# Mutating a nanobody against a Hyphomicrobiales nucleotidyltransferase family protein

Target sequence: MSKTDVMERLRQDQRDLRSRGVVSAALFGSVARGDAGPESDIDIVVRLDERRVPKGLGFFGFLDDLQQDLGRMLGRSVDVIPEPRPGSRLEREIAKDRSVVF

Starting nanobody (VHH): QVQLQESGGGLVQPGGSLRLSCAASGRTFESDAMSWFRQAPGKEREFVATALDVFGLTFYADSVQGRFTVSRDNAKNTVYLQMNSLKPEDTAVYYCAIWSSRRWSVEPDYWGQGTQVTVSS

Structure prediction before any mutation:
Amino acid sequence: MSKTDVMERLRQDQRDLRSRGVVSAALFGSVARGDAGPESDIDIVVRLDERRVPKGLGFFGFLDDLQQDLGRMLGRSVDVIPEPRPGSRLEREIAKDRSVVF
Amino acid sequence: QVQLQESGGGLVQPGGSLRLSCAASGRTFESDAMSWFRQAPGKEREFVATALDVFGLTFYADSVQGRFTVSRDNAKNTVYLQMNSLKPEDTAVYYCAIWSSRRWSVEPDYWGQGTQVTVSS
């Protein structure tokens, strides 16, 4: 599944994602760079509406559910992370190949 | 091999304070959640606090909110739990735990050995 196919699929699901508290989504990693193999994970970074995010252990379950649902929709292993803190090492790594979906 | 070592437990009077430390080794954990759980005698292990520093997130159990503060020092691969206004019901073995990022589940991937905290007059 190409970068363009992944982005199109995610945009088709945008209304549902926003209803679950996803404010924005972007691809990063090998799919975003265009060098993914057939078995590569799809890496997605999301900005979440803090008013809709569960606290405590519920937060982990929320991310796990989102990750599993997107994996079923895309037919591939999906890794979802929340937006890293500004200035963090992880933010800088993501910025190298970030592709905004919505 | 990932190893977690807790320290800082002990006996303290009600209203007192303790600071727990958990040193992690084996790899860098900057992007992982570092958490504290506790288990009182005859009770199930329960969540206390977590720090997801790279995402700017901290979470606390309701029973400790406002009294406990989780923090971390990534250069030392160490998470801390500052416990203030301690009560007898805080008596438990406190465990350090780590969730690997991108494996968002209700089960941590790594556990420490635990450190005893006893709050008694």

The site on this nucleotidyltransferase family protein combined a hydrophobic helical face (L57, F59, F60, L63), a strand running from D79 to P82, and a loop carrying R85, with L90 nearby. The nanobody met it mainly through CDR2 and CDR3. Numbering is sequential along each chain and follows no antibody scheme. All structures were modeled, so every effect on binding is a prediction, not a measurement. Each candidate was built from the best design so far, the incumbent, and compared with it.

## The R85 loop and the acidic edge

V to H at position 54, in CDR2, was predicted to be deleterious. The valine had rested against target L90 while its backbone hydrogen-bonded to that of target R85. The histidine candidate could not be placed reliably, but a bulkier, polar ring may fit poorly beside this loop.

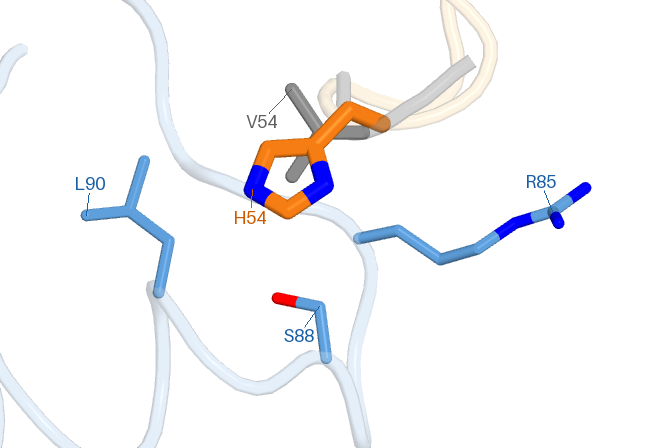
V to H at position 54 near target R85, S88 and L90, with the old side chain gray, the new one orange and target residues blue. In every panel, a dashed line is a polar contact in that particular model; the text goes by what most predictions agree on, which may be fewer bonds.

R to K at position 102, in CDR3, was predicted to be neutral, and the incumbent stayed. Arginine had lain against target F28 and D79 and formed salt bridges with D43 and D79, whereas lysine only grazed Q67 and D79. Those salt bridges apparently contributed little.

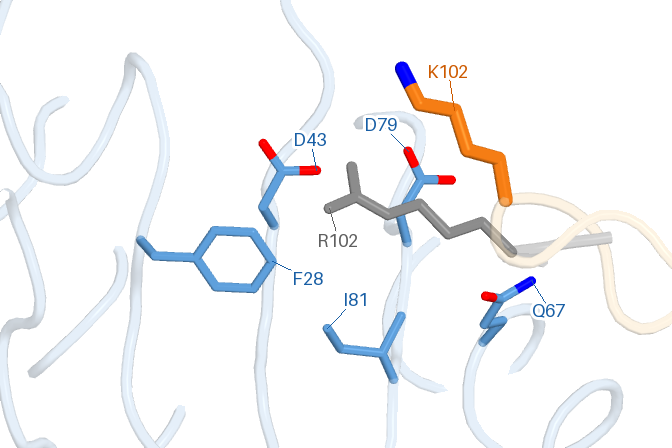
R to K at position 102, with target F28, D43, Q67, D79 and I81.

## The helical face and neighboring strand

F to Y at position 59, in CDR2, together with W to L at position 104, in CDR3, was predicted to be deleterious. Binder F59 had covered target K55, G56 and F59. W104 had reached target F60, L63, D64, Q67 and I81 and hydrogen-bonded to the V80 backbone, a bond that a leucine side chain cannot make. No dependable pose emerged, and the two effects could not be separated.

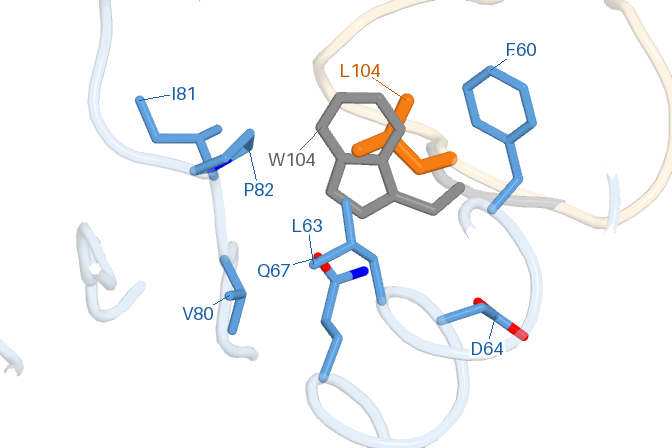
W to L at position 104, with target F60, L63, D64, Q67 and V80 to P82.

Pairing F to L at position 55, in CDR2, with W to I at position 104 was predicted to be deleterious too. Binder F55 had nestled against target I81, P82, P84 and L90. The new binding mode was uncertain, though trading both aromatics for smaller side chains plausibly left the surface underfilled.

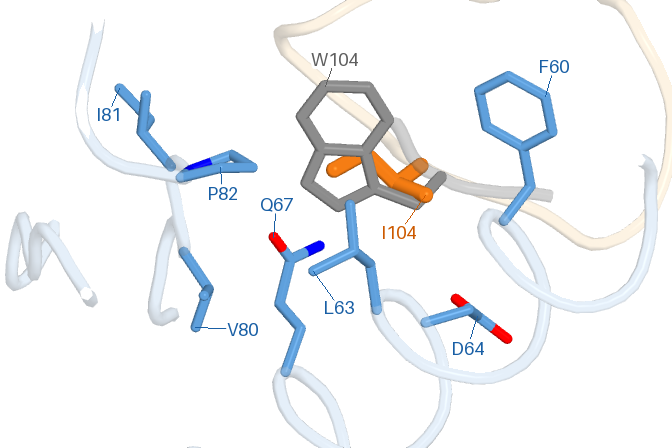
W to I at position 104, with target F60, L63, D64, Q67 and V80 to P82.

L to R at position 52, in CDR2, with F to L at position 55, was predicted to be strongly deleterious. Binder L52 had leaned on target F59, so the candidate put a charge at a hydrophobic contact while also removing the ring at 55. Either could have mattered, and the modeled pose was unreliable.

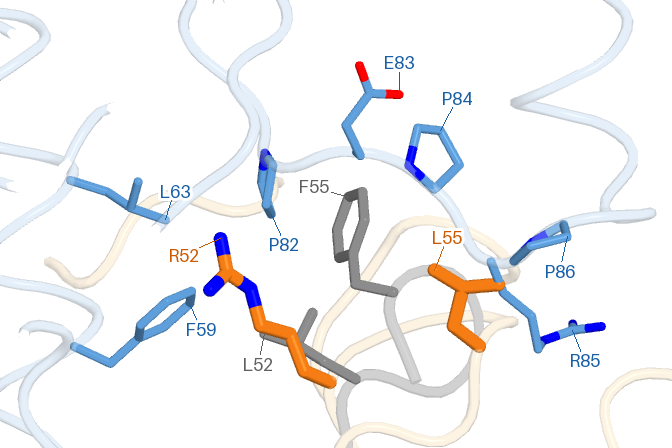
L to R at position 52 and F to L at position 55, laid onto the incumbent's pose, with target F59, L63 and P82 to P86.

## Around target L90 and F60

For S to I at position 31, in CDR1, the predicted effect was deleterious. Serine had only brushed target L90. The isoleucine candidate had no trustworthy placement, and the contacts did not explain why.

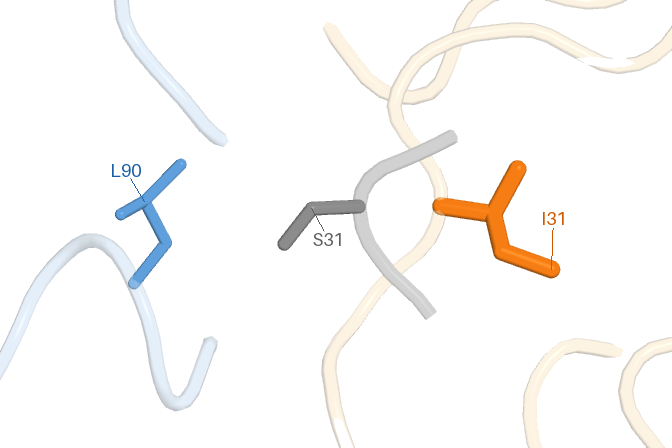
S to I at position 31, with target L90.

W to H at position 99, in CDR3, was predicted to be beneficial, and the candidate became the incumbent. Tryptophan had spanned target L57 and F60. Histidine kept F60, while binder V106 gained contact with target L57. The smaller ring may have let CDR3 settle more comfortably.

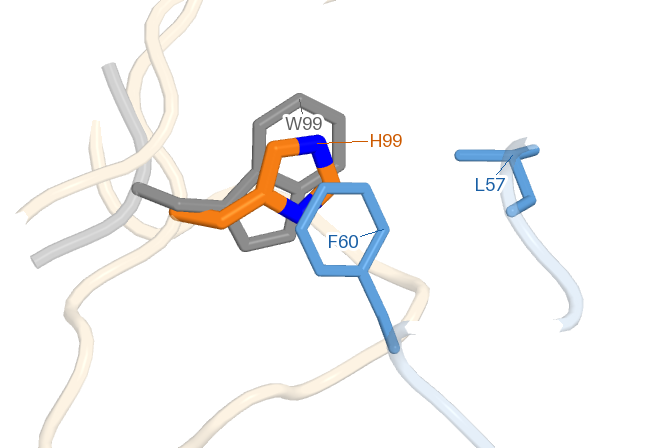
W to H at position 99, with target L57 and F60.

A to P at position 33, in CDR1, came out neutral in the prediction and was not kept. Proline sat against target F60 as alanine had, suggesting that either compact, nonpolar residue would serve. Binder W104 lost contact with target Q67 at no evident cost.

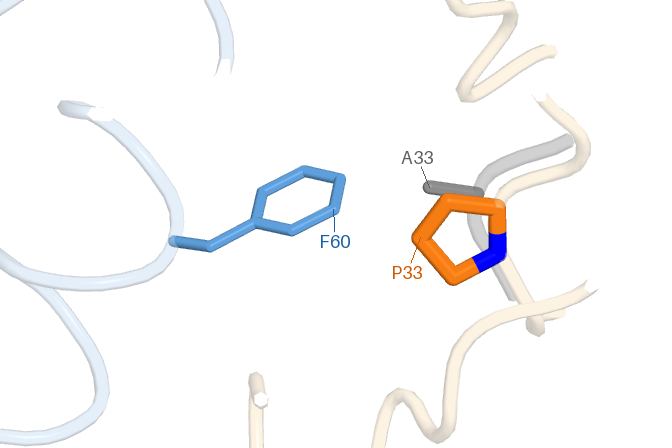
A to P at position 33, with target F60.

T to I at position 28, in CDR1, plus S to T at position 101, in CDR3, was predicted to be beneficial, and both were carried forward. Neither residue at 28 engaged the target consistently. Position 101 traded glancing contacts with target Q67 and V80 for one with F60. Binder E30 lost a salt bridge with target R89, and W104 lost contact with target Q67 and I81. These shifts did not explain the gain, and neither mutation could be credited alone.

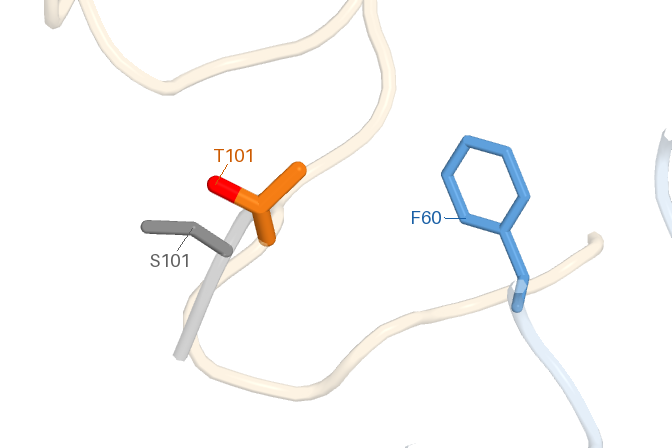
S to T at position 101, with target F60.

## Target F59, F60 and their surroundings

L to I at position 52, with R to K at position 103 in CDR3, was predicted to be deleterious. In this incumbent, leucine touched both target F59 and F60, but isoleucine reached only F60. Lysine skimmed target D64 and Q67 just as arginine had, making position 52 the likelier cause.

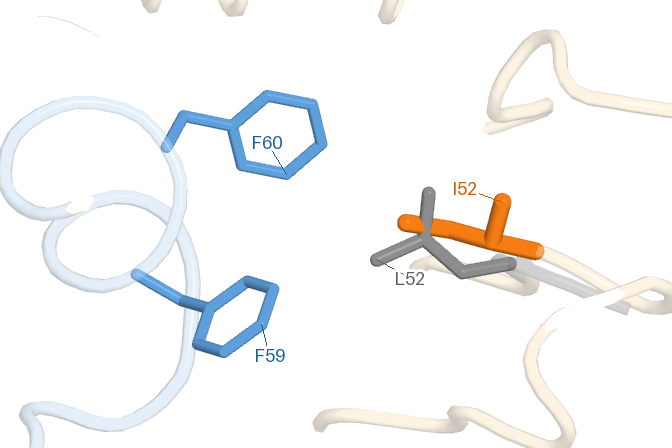
L to I at position 52, with target F59 and F60.

Combining L to G at position 52 with G to A at position 56, both in CDR2, was predicted to be strongly deleterious. Position 52 let go of both target phenylalanines, and position 56 lost a faint contact with target R85. Binder F55 gained target P84 and W104 regained target I81, evidently without compensating. A cavity at 52 or an altered loop shape could have been responsible.

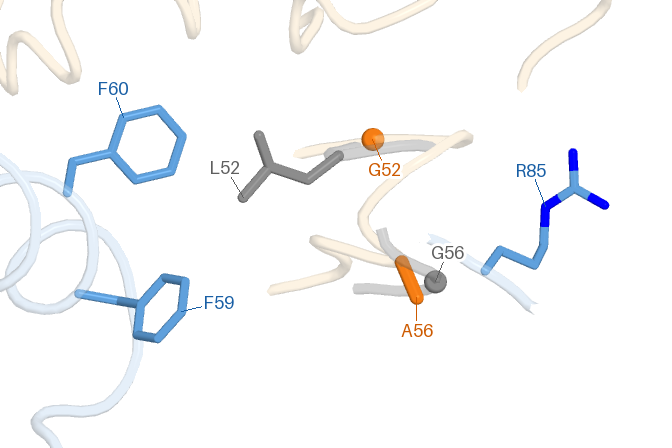
L to G at position 52 and G to A at position 56, with target F59, F60 and R85.

On its own, W to M at position 104 was predicted to be strongly deleterious. Tryptophan had bridged target F59, F60, L63, D64 and P82 and hydrogen-bonded to the V80 backbone. Methionine retained only L63. Binder R102 also lost a backbone hydrogen bond to target Q67, although F55 gained target P84. As with leucine and isoleucine, hydrophobicity alone seemed unable to replace the indole's breadth and NH donor.

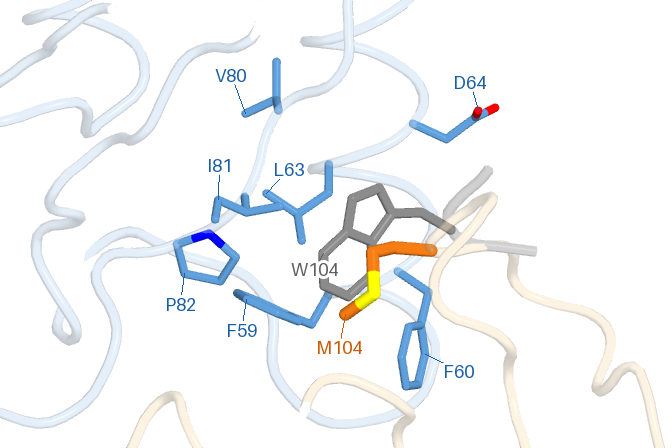
W to M at position 104, with target F59, F60, L63, D64 and V80 to P82.

L to I at position 52, this time alone, was predicted to be deleterious. Again target F60 was kept and F59 lost, so the mutation at 103 was not needed for a penalty. Isoleucine branches closer to the backbone, which probably kept it from reaching both rings.

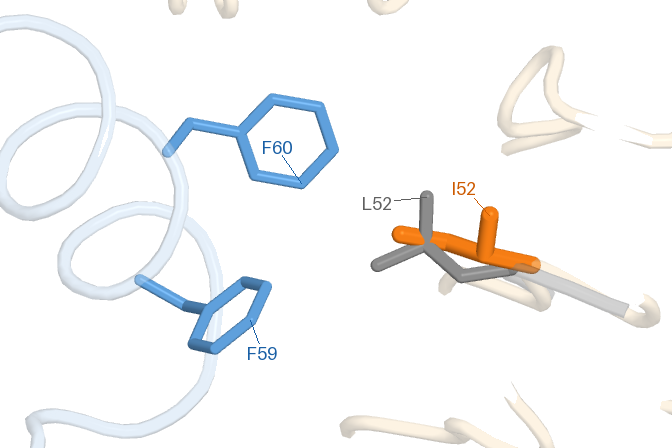
L to I at position 52, with target F59 and F60.

## CDR2 along the R85 loop and the helical face

V to A at position 54 was predicted to be beneficial and joined the incumbent. Alanine gave up the contact with target L90 but preserved the backbone hydrogen bond with target R85. Together with the histidine result, this suggested a tight spot where a small side chain eases backbone pairing.

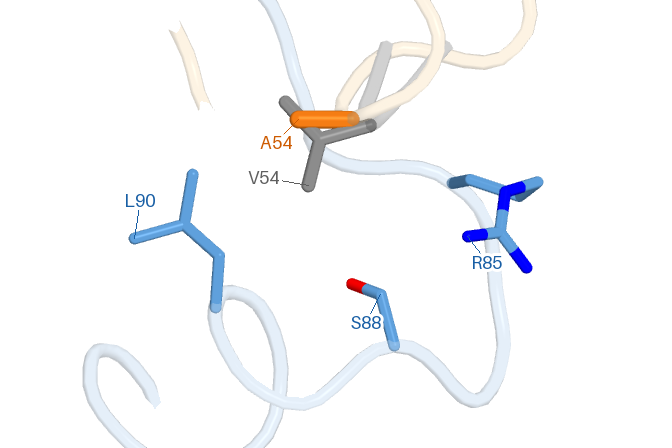
V to A at position 54, with target R85, S88 and L90.

L to E at position 52, with F to L at position 59, was predicted to be strongly deleterious. Glutamate kept target F60 but lost target F59, while the new leucine exchanged target K55 for F60. Binder D53 lost its salt bridge and A54 its backbone bond with target R85, and H99 shifted from target F60 to L57. New contacts from binder F47 to target G56 and binder R102 to target D64 did not offset this. Placing a carboxylate against an aromatic surface may have displaced CDR2, though neither mutation was isolated.

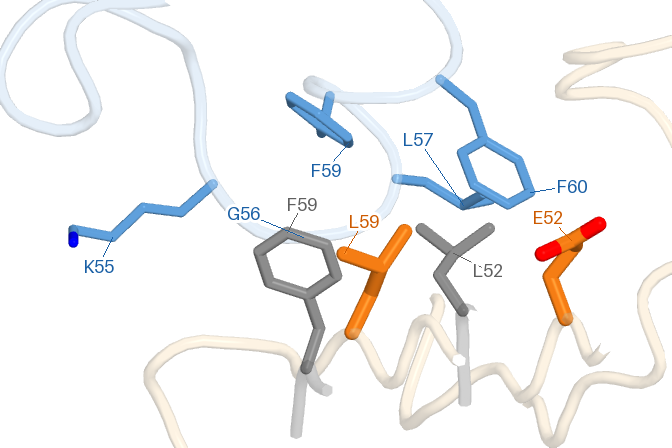
L to E at position 52 and F to L at position 59, with target K55, G56, L57, F59 and F60.

F to E at position 59 was predicted to be deleterious. Glutamate stayed against target K55 and G56 and added a hydrogen bond to the G56 backbone, but lost target F59, as did binder W104. Binder E30 formed a salt bridge with target R85, while binder F47 and T50 gained target G56 and F60, respectively. The lost aromatic packing appeared to outweigh these additions.

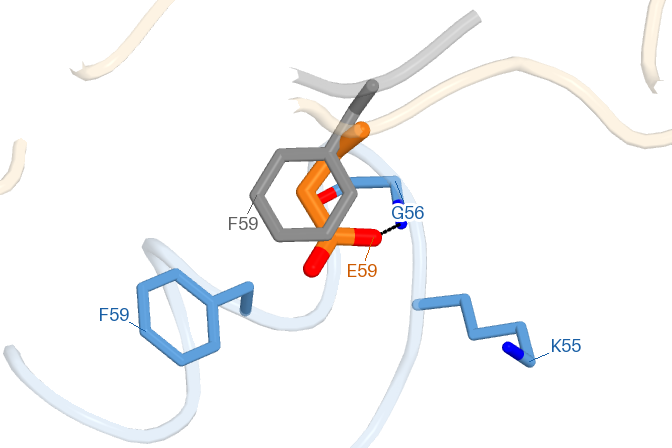
F to E at position 59, with target K55, G56 and F59.

## What the target wants

The best design carried T to I at position 28, V to A at 54, W to H at 99 and S to T at 101. It was predicted to be far better than the start, with a confidently modeled interface.

Final sequence: QVQLQESGGGLVQPGGSLRLSCAASGRIFESDAMSWFRQAPGKEREFVATALDAFGLTFYADSVQGRFTVSRDNAKNTVYLQMNSLKPEDTAVYYCAIHSTRRWSVEPDYWGQGTQVTVSS

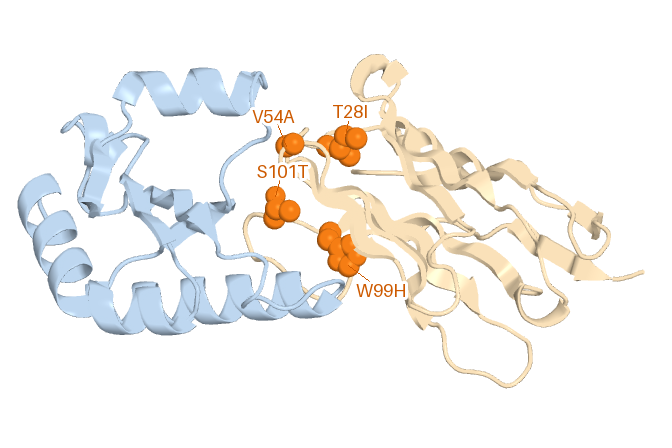
The final complex, with the target pale blue, the binder pale orange and side chains that differ from the start as orange spheres.

The predictions favor close-fitting nonpolar coverage of target F59 and F60: leucine at binder position 52, phenylalanine at 59, and tryptophan at 104, which also bonds to the target V80 backbone. Histidine at 99 and a compact residue at 33 suit target F60, while binder F37, F47 and V106 cover target L57. At target R85, the models favor a small residue at binder position 54, alongside the salt bridge from D53. Binder F55 looks worth keeping against target I81, P82 and L90, although it was never mutated alone.

The predictions argue against aliphatic replacements at 104, bulk at 54, isoleucine at 31 or 52, and glutamate at 59. Charge or glycine at 52 also looks risky, though both were seen only in paired mutations. Extra polar contacts were not predicted to make up for lost packing on the target's phenylalanines.